Substitutions in a nanobody against bat interleukin-3

The nanobody covers a largely helical surface of interleukin-3 from Microchiroptera, where prolines and nonpolar side chains lie among charged and polar ones. All structures here are models, and every effect on binding comes from a calculated interface score, with no experiment behind it.

Target sequence: MSSLPVLHVLLLLLALHAPRAQGQPLRTQSTENYDNIIEEIMGILNESTVPPEQHTMDPNEIPVLMEGNLWLNLDAFLNATNNFKEKGMKIKANLEKFKQLLPTPTSEEKTIDINGWHDFQKKLTMYLARLKQSGWF

Starting nanobody: QVQLVESGGGLVQAGGSLRLSCTASGRTSEIRFTAWFRQAPGKEREFLATVNYRKDEQYYMDSVKGRFTISRDKGKNTVYLQMDSLKPEDTAVYYCTALISRSTNDTYWGQGTQVTVSS

Modelled complex:
Amino acid sequence: MSSLPVLHVLLLLLALHAPRAQGQPLRTQSTENYDNIIEEIMGILNESTVPPEQHTMDPNEIPVLMEGNLWLNLDAFLNATNNFKEKGMKIKANLEKFKQLLPTPTSEEKTIDINGWHDFQKKLTMYLARLKQSGWF
Amino acid sequence: QVQLVESGGGLVQAGGSLRLSCTASGRTSEIRFTAWFRQAPGKEREFLATVNYRKDEQYYMDSVKGRFTISRDKGKNTVYLQMDSLKPEDTAVYYCTALISRSTNDTYWGQGTQVTVSS
Repeated sequence: MSSLPVLHVLLLLLALHAPRAQGQPLRTQSTENYDNIIEEIMGILNESTVPPEQHTMDPNEIPVLMEGNLWLNLDAFLNATNNFKEKGMKIKANLEKFKQLLPTPTSEEKTIDINGWHDFQKKLTMYLARLKQSGWF
Repeated sequence: QVQLVESGGGLVQAGGSLRLSCTASGRTSEIRFTAWFRQAPGKEREFLATVNYRKDEQYYMDSVKGRFTISRDKGKNTVYLQMDSLKPEDTAVYYCTALISRSTNDTYWGQGTQVTVSS
């Protein structure tokens, strides 16, 4: 129905996929091109050759990444960037631009755990795919 | 307590289509998510798409969004992966997995089905 994201602010339930937070006011919109920001992060994540991988990703992490609170998971990724030197600093600068876009959380929820660079790379890739599909930008 | 059986893999020319099936048996009422992964030779296992049973919502990685569709037959405990516009890069073993979300988060895997896309 409406293509513009509308939170329940107007009591519209159409927006189950709406980018607006539940009851949170819309942030002043940035002039950032968020798709380009994601591409930039992905470029940084893919700079290393694909390392030999543990052959399993834990499917139990799928719900946290795909259903968990976008702001809380973003914050967890931002905190994890502190462990990755120059790459972490570049990723952090780009990821922080999403904090002003996303609604702040109304409750505490489980967030992802991040164990090392390779784990960070895989999980952030999944998170960014979800963020692109979220409709917040 | 859940068994998954995959089918529908095979050889197909680039640009073609395949539909993979993942049929669950056993305690299927406890399944919360079903997901598709793939693994190409020499590469890590890659998450592709998932369907949430309770919310009936689907999520796709960018590499397959627009080409692949995950869907569910509500009555047959079967999840499908419709794969269109196939490319040689899609050549891999495709796996389904089911997540049971109870007091312990148990996961179950299918045996895998080979998809080969010729150029």

Residues are numbered sequentially along each chain, without an antibody numbering scheme. Substitutions are always in the binder, and each step is compared with the parent sequence, the best design up to that point.

1. What does Leu99Ile do in CDR3? Predicted binding is improved, and Ile99 enters the parent sequence. Both side chains rest against the target's Pro59 and Pro63. With the partners unchanged, the gain may come from a better fit of the β-branched shape against the proline rings.

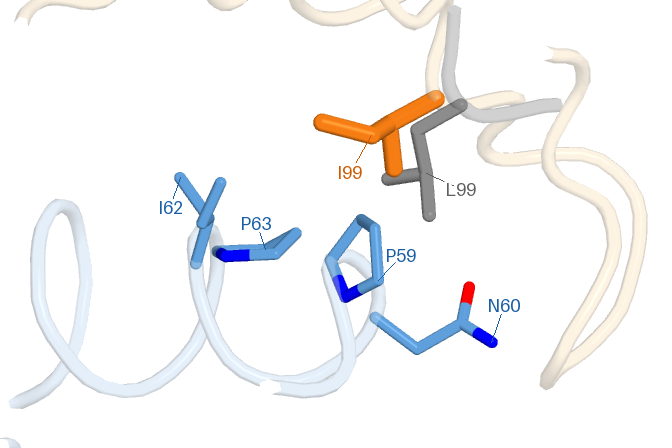
Leu99Ile beside target Pro59, Asn60, Ile62 and Pro63, with the old side chain gray, the new one orange and target residues blue. Dashes in these pictures mark polar contacts in a single prediction; the text goes by what most predictions agree on, which may be fewer bonds.

2. How does the binder respond to Asn52Tyr in CDR2 with Thr97Tyr and Ile99Asp in CDR3? Predicted binding is far weaker, and the variant cannot be placed reliably. In the parent, Asn52 hydrogen-bonds to target Glu67, while Thr97 and Ile99 meet target Pro59. Added bulk or a charge against proline could each be responsible.

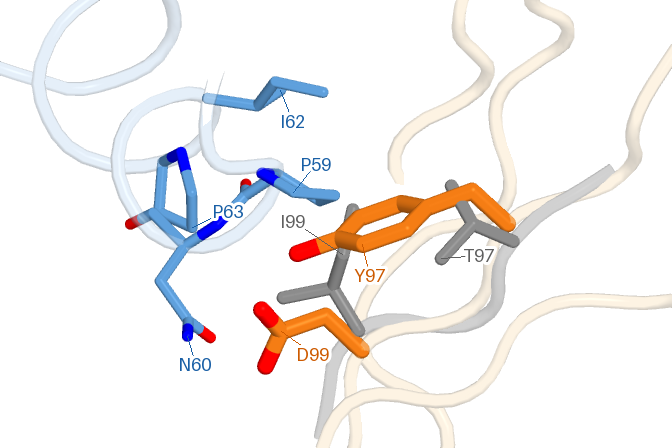
Ile99Asp and Thr97Tyr laid onto the parent's pose, near target Pro59, Ile62 and Pro63.

3. What follows from Phe33Val in CDR1? It is predicted to be severely damaging, leaving no trustworthy model of the complex. Phe33 spans the target's Ile62, Pro63 and Glu67, and in this parent the smaller valine may leave too much of that surface uncovered.

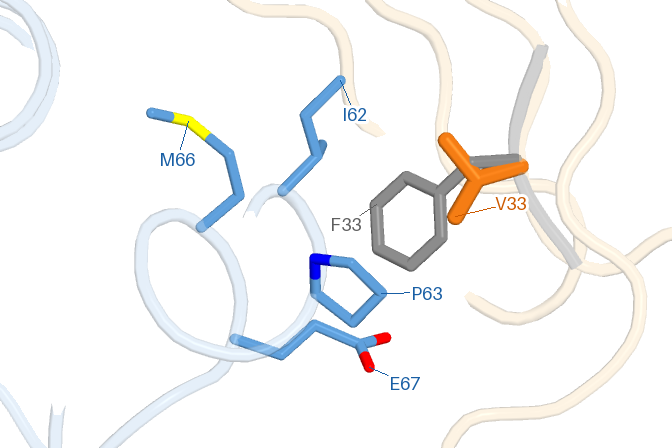
Phe33Val laid onto the parent's pose, with target Ile62, Pro63, Met66 and Glu67.

4. What about Arg32Asn in CDR1 with Thr50Arg and Asn52Asp in CDR2? The variant is far inferior by the score, and its position is uncertain. Arg32 loses the charge behind its salt bridge to target Glu67, and Glu67's hydrogen-bond partner at 52 becomes a like-charged acid. Thr50, which touches the target's nonpolar Ile62, becomes long and charged. Any of these could hurt.

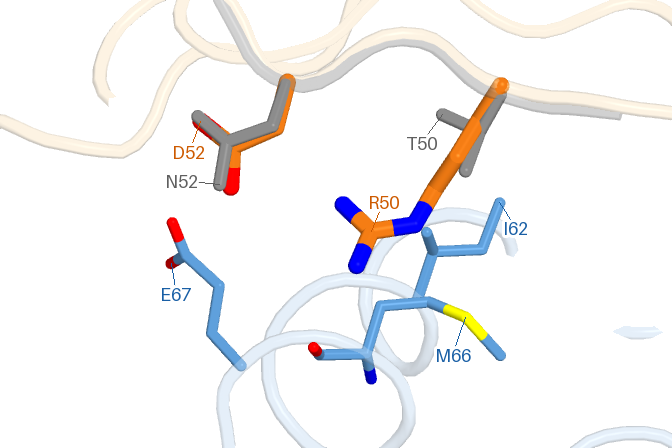
Thr50Arg and Asn52Asp laid onto the parent's pose, near target Ile62, Met66 and Glu67.

5. How do Thr97Asp, Asn105Pro and Thr107Ile affect CDR3? Predicted binding is reduced, and the binder docks differently. The original residues hold the target's Pro59 and Asn60, with Asn105 hydrogen-bonding to Asn60. Now Pro105 meets target Ile38, Met42, Leu128 and Ala129, Ile107 meets Ala129, Arg130 and Gln133, and Asp97 only grazes Met66. The new contacts apparently do not repay the loss of the old.

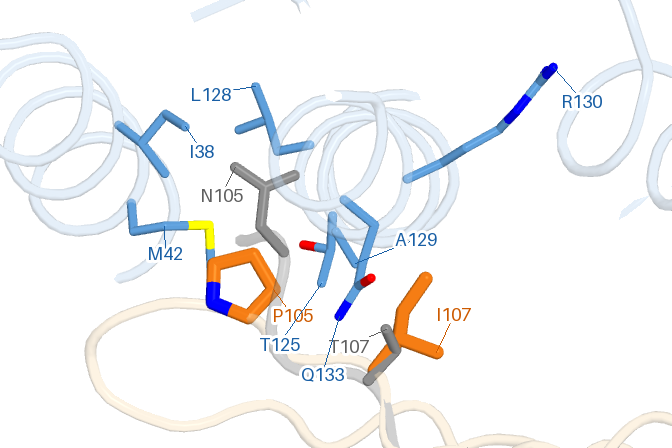
Asn105Pro and Thr107Ile, with the old binder laid onto the new pose, near target Ile38, Met42, Leu128, Ala129, Arg130 and Gln133.

6. What is the effect of Ile99Phe? Predicted binding is much weaker, with no dependable placement. Phenylalanine is nonpolar like isoleucine, but its ring is probably too large for the space beside target Pro59 and Pro63.

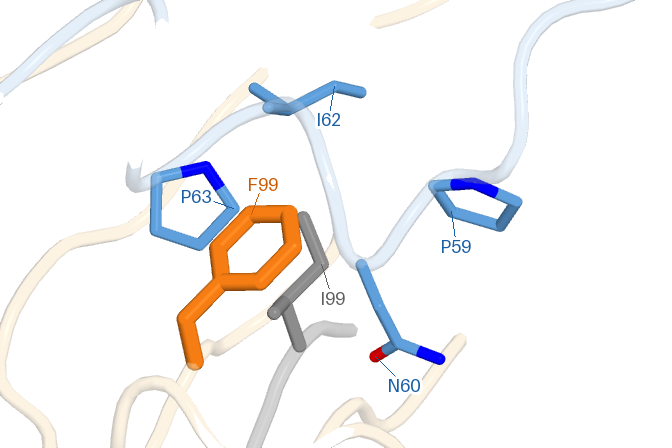
Ile99Phe beside target Pro59, Asn60, Ile62 and Pro63.

7. What comes of combining Thr50Asp, Asn52Tyr and Asn105Leu? The set is predicted to be very damaging, and no clear binding mode emerges. Position 50 becomes charged where it met target Ile62, and the amides that hydrogen-bonded to target Glu67 and Asn60 are gone. Their separate costs are unknown.

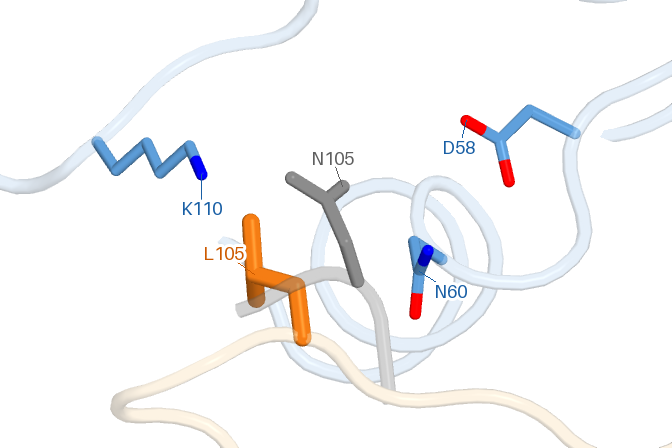
Asn105Leu laid onto the parent's pose, near target Asp58, Asn60 and Lys110.

8. How does Phe33Leu fare? It is inferior by the score, though less so than valine, and its pose is also doubtful. In this parent, leucine may replace only part of the ring's contact with target Ile62, Pro63 and Glu67.

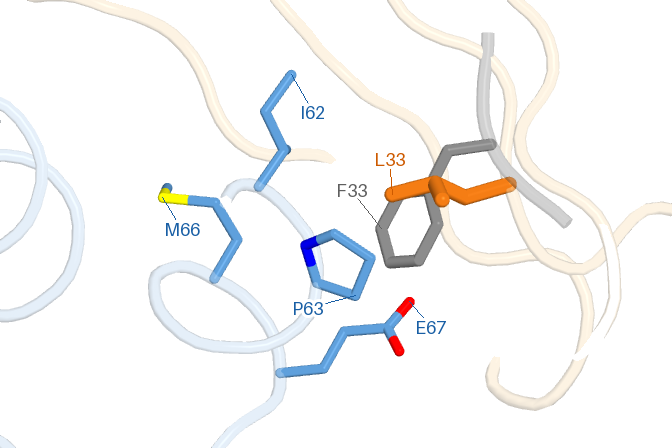
Phe33Leu with target Ile62, Pro63, Met66 and Glu67.

9. What happens with Phe33Tyr, Thr50Trp, Tyr59His and Ile99Met? Predicted binding is greatly reduced, and the complex cannot be modelled with confidence. Positions 33, 50 and 99 face the target's Pro59–Pro63 stretch, where larger or longer side chains may cause crowding. CDR2's Tyr59, which lay against target Met66 and Arg130, also becomes smaller.

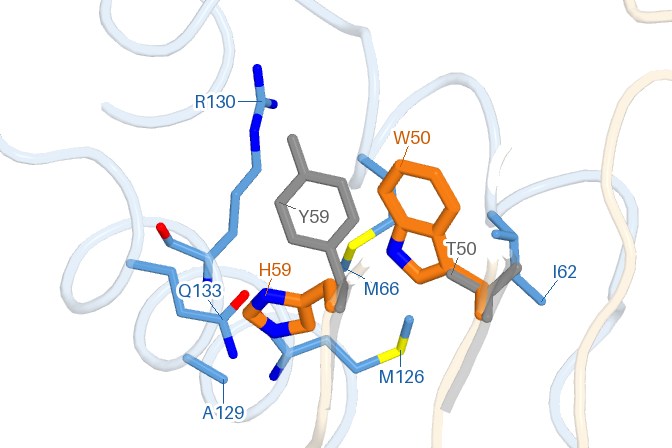
Tyr59His and Thr50Trp laid onto the parent's pose, near target Ile62, Met66, Met126 and Arg130.

10. What do Lys55Arg and Glu57Ile in CDR2 do alongside Ile99Thr and Thr107Ala in CDR3? Predicted binding is far stronger, and all four join the parent sequence. Thr99, β-branched like isoleucine, still meets target Pro59 and Pro63. Ala107 stays on Pro59 and gains a backbone hydrogen bond to Asn60. Arg55, like the lysine, only brushes target Glu67, and Ile57 comes into faint contact with Met66. Elsewhere, binder Arg102 gains a salt bridge to target Glu109. No single substitution can be credited.

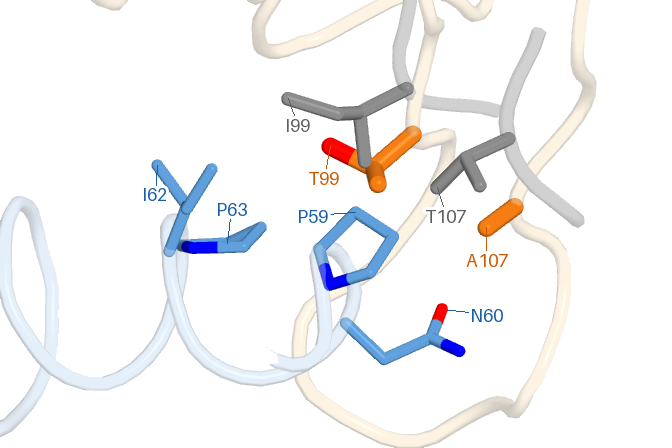
Ile99Thr and Thr107Ala beside target Pro59, Asn60, Ile62 and Pro63.

11. What does Tyr59Val change in CDR2? It is predicted to be highly damaging. Valine keeps tyrosine's contacts with target Met126 and Ala129 and adds Met66, so the partners alone do not explain the loss. The broad ring may cover this nonpolar patch more fully.

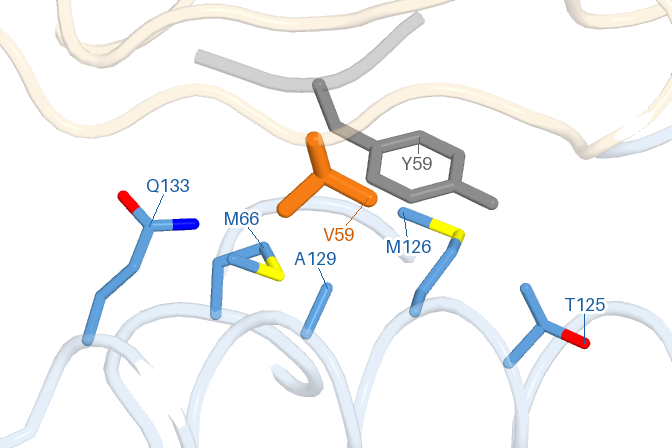
Tyr59Val with target Met66, Thr125, Met126, Ala129 and Gln133.

12. What results from Phe33Val together with Gln58Lys in CDR2 and Ser103Asp in CDR3? The combination is predicted to be advantageous and becomes the parent sequence. Val33 retains target Ile62, Pro63 and Glu67 but gives up Met66, which binder Thr50 now reaches. Lys58 adds a backbone hydrogen bond to target Gln133, and Asp103 just skims Lys110. Valine's outcome in step 3 evidently depends on context: either the altered parent accommodates it or its companions compensate.

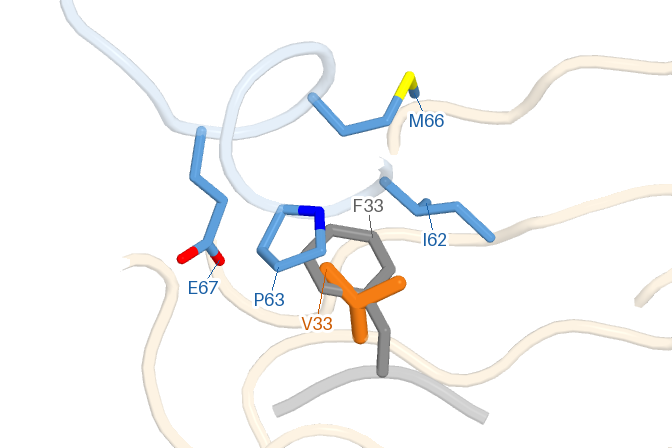
Phe33Val with target Ile62, Pro63, Met66 and Glu67.

13. Where do Arg54Lys, Lys58Glu, Tyr59Leu and Arg102Ala lead? Predicted binding is much weaker. Lys54 loses a marginal contact with target Glu67, and Glu58 lacks the hydrogen bond to Gln133. Leu59 keeps target Met126 and Ala129 and gains Arg130, but misses Met66 and Thr125. Ala102 forfeits arginine's contacts with Pro63 and Glu67 and its salt bridge to Glu109. These losses probably add up.

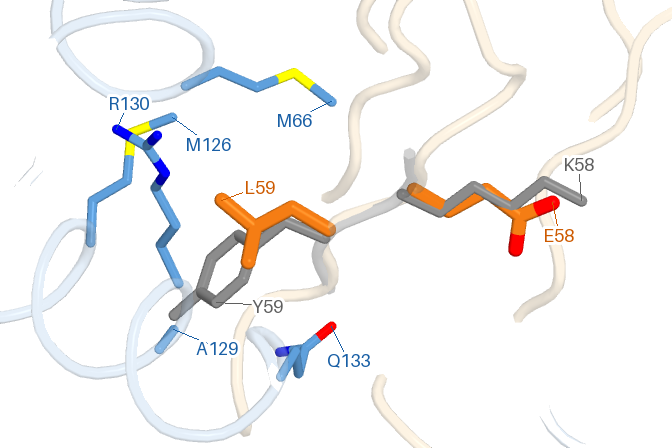
Tyr59Leu and Lys58Glu, with the old binder laid onto the new pose, near target Met66, Met126, Ala129, Arg130 and Gln133.

14. Does Asp56Glu in CDR2 matter? Predicted binding is essentially unchanged, and the parent stays. Aspartate scarcely reaches target Gln133 and glutamate has no steady partner, consistent with a peripheral position.

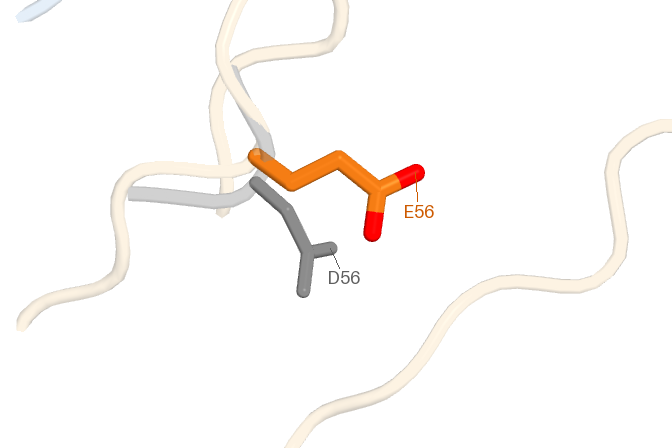
Asp56Glu, with no target residue close enough to draw.

15. How do Arg32Tyr, Val33Ile, Lys58Ser and Arg102Tyr play out? The variant is inferior by the score, and its pose shifts. Tyr32 meets target Pro63 instead of Glu67, Ile33 loses Ile62, and Ser58 lacks the hydrogen bond to Gln133. Tyr102 makes no lasting contact, so the Glu109 salt bridge disappears. Removing two arginines from an acidic region is a plausible cause.

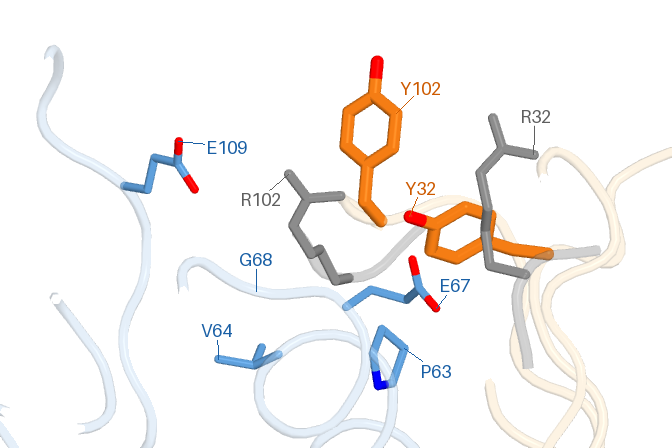
Arg102Tyr and Arg32Tyr near target Pro63, Val64, Glu67, Gly68 and Glu109.

16. What about Asn52Val and Lys58Thr with Asp106Glu in CDR3? They are predicted to be tolerated, with about the same result as the parent, which is retained. Val52 trades a hydrogen bond to the backbone of target Met66 for nonpolar contact with that residue. Thr58 preserves the backbone hydrogen bond to Gln133, and Glu106 adds one to Asn60. Binder Thr50, Ile57 and Tyr59 lose Met66, so gains and losses may cancel.

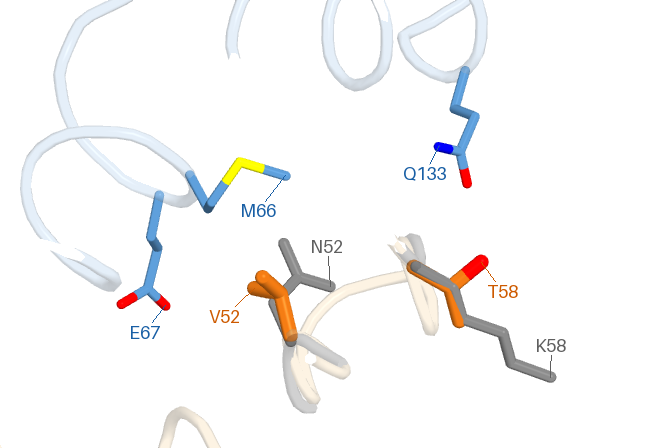
Asn52Val and Lys58Thr with target Met66, Glu67 and Gln133.

17. What is the effect of Glu30Pro and Val33Phe in CDR1 with Asn52Ser? Predicted binding is sharply reduced. Position 30 has no stable contact before or after. Phe33 regains target Met66 while binder Thr50 loses it, and the shorter Ser52 drops the hydrogen bond to Met66's backbone. Binder Arg32 and Arg55 also lose target Glu67 and Ser134, respectively. The disturbance is too widespread to assign to one substitution.

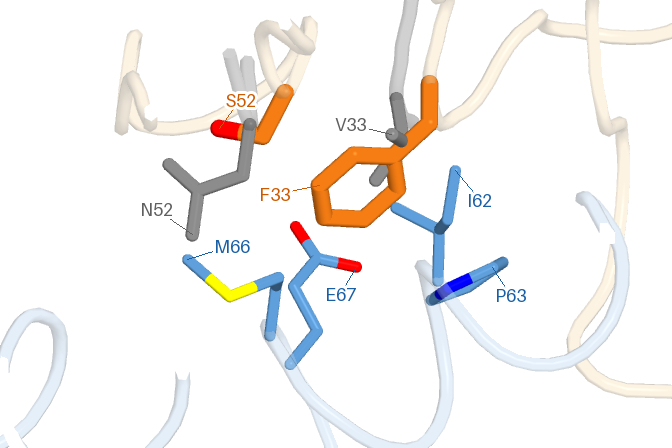
Val33Phe and Asn52Ser with target Ile62, Pro63, Met66 and Glu67.

The best design comes from step 12. It is far superior to the start by the score and has a confidently modelled interface. It carries Phe33Val, Lys55Arg, Glu57Ile, Gln58Lys, Leu99Thr, Ser103Asp and Thr107Ala.

Final nanobody: QVQLVESGGGLVQAGGSLRLSCTASGRTSEIRVTAWFRQAPGKEREFLATVNYRRDIKYYMDSVKGRFTISRDKGKNTVYLQMDSLKPEDTAVYYCTATISRDTNDAYWGQGTQVTVSS

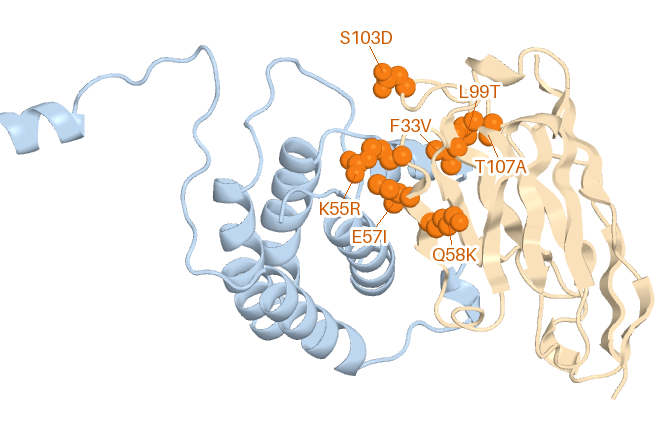
The final complex, with the target pale blue, the binder pale orange and side chains that differ from the start as orange spheres.

For this target, the predictions favor compact side chains against its Pro59, Ile62 and Pro63, supplied by binder Val33, Thr50, Thr99 and Ala107, although the best size at 33 depends on context. The framework's Phe37, Phe47 and Trp109, never varied here, add aromatic contacts nearby. The patch of target Met66, Thr125, Met126 and Ala129 favors tyrosine at binder position 59, with Ile57 alongside.

Around this core, the predictions favor keeping Arg32 and Arg102 near target Glu67 and Glu109, asparagine or valine at 52, and backbone hydrogen bonds to target Asn60 and Gln133. They argue against phenylalanine at 99 and a small side chain at 59. Less certainly, because these were tried only in combinations, they also disfavor charge or bulk at 50 and 97, an acid at 99, and removal of the two arginines.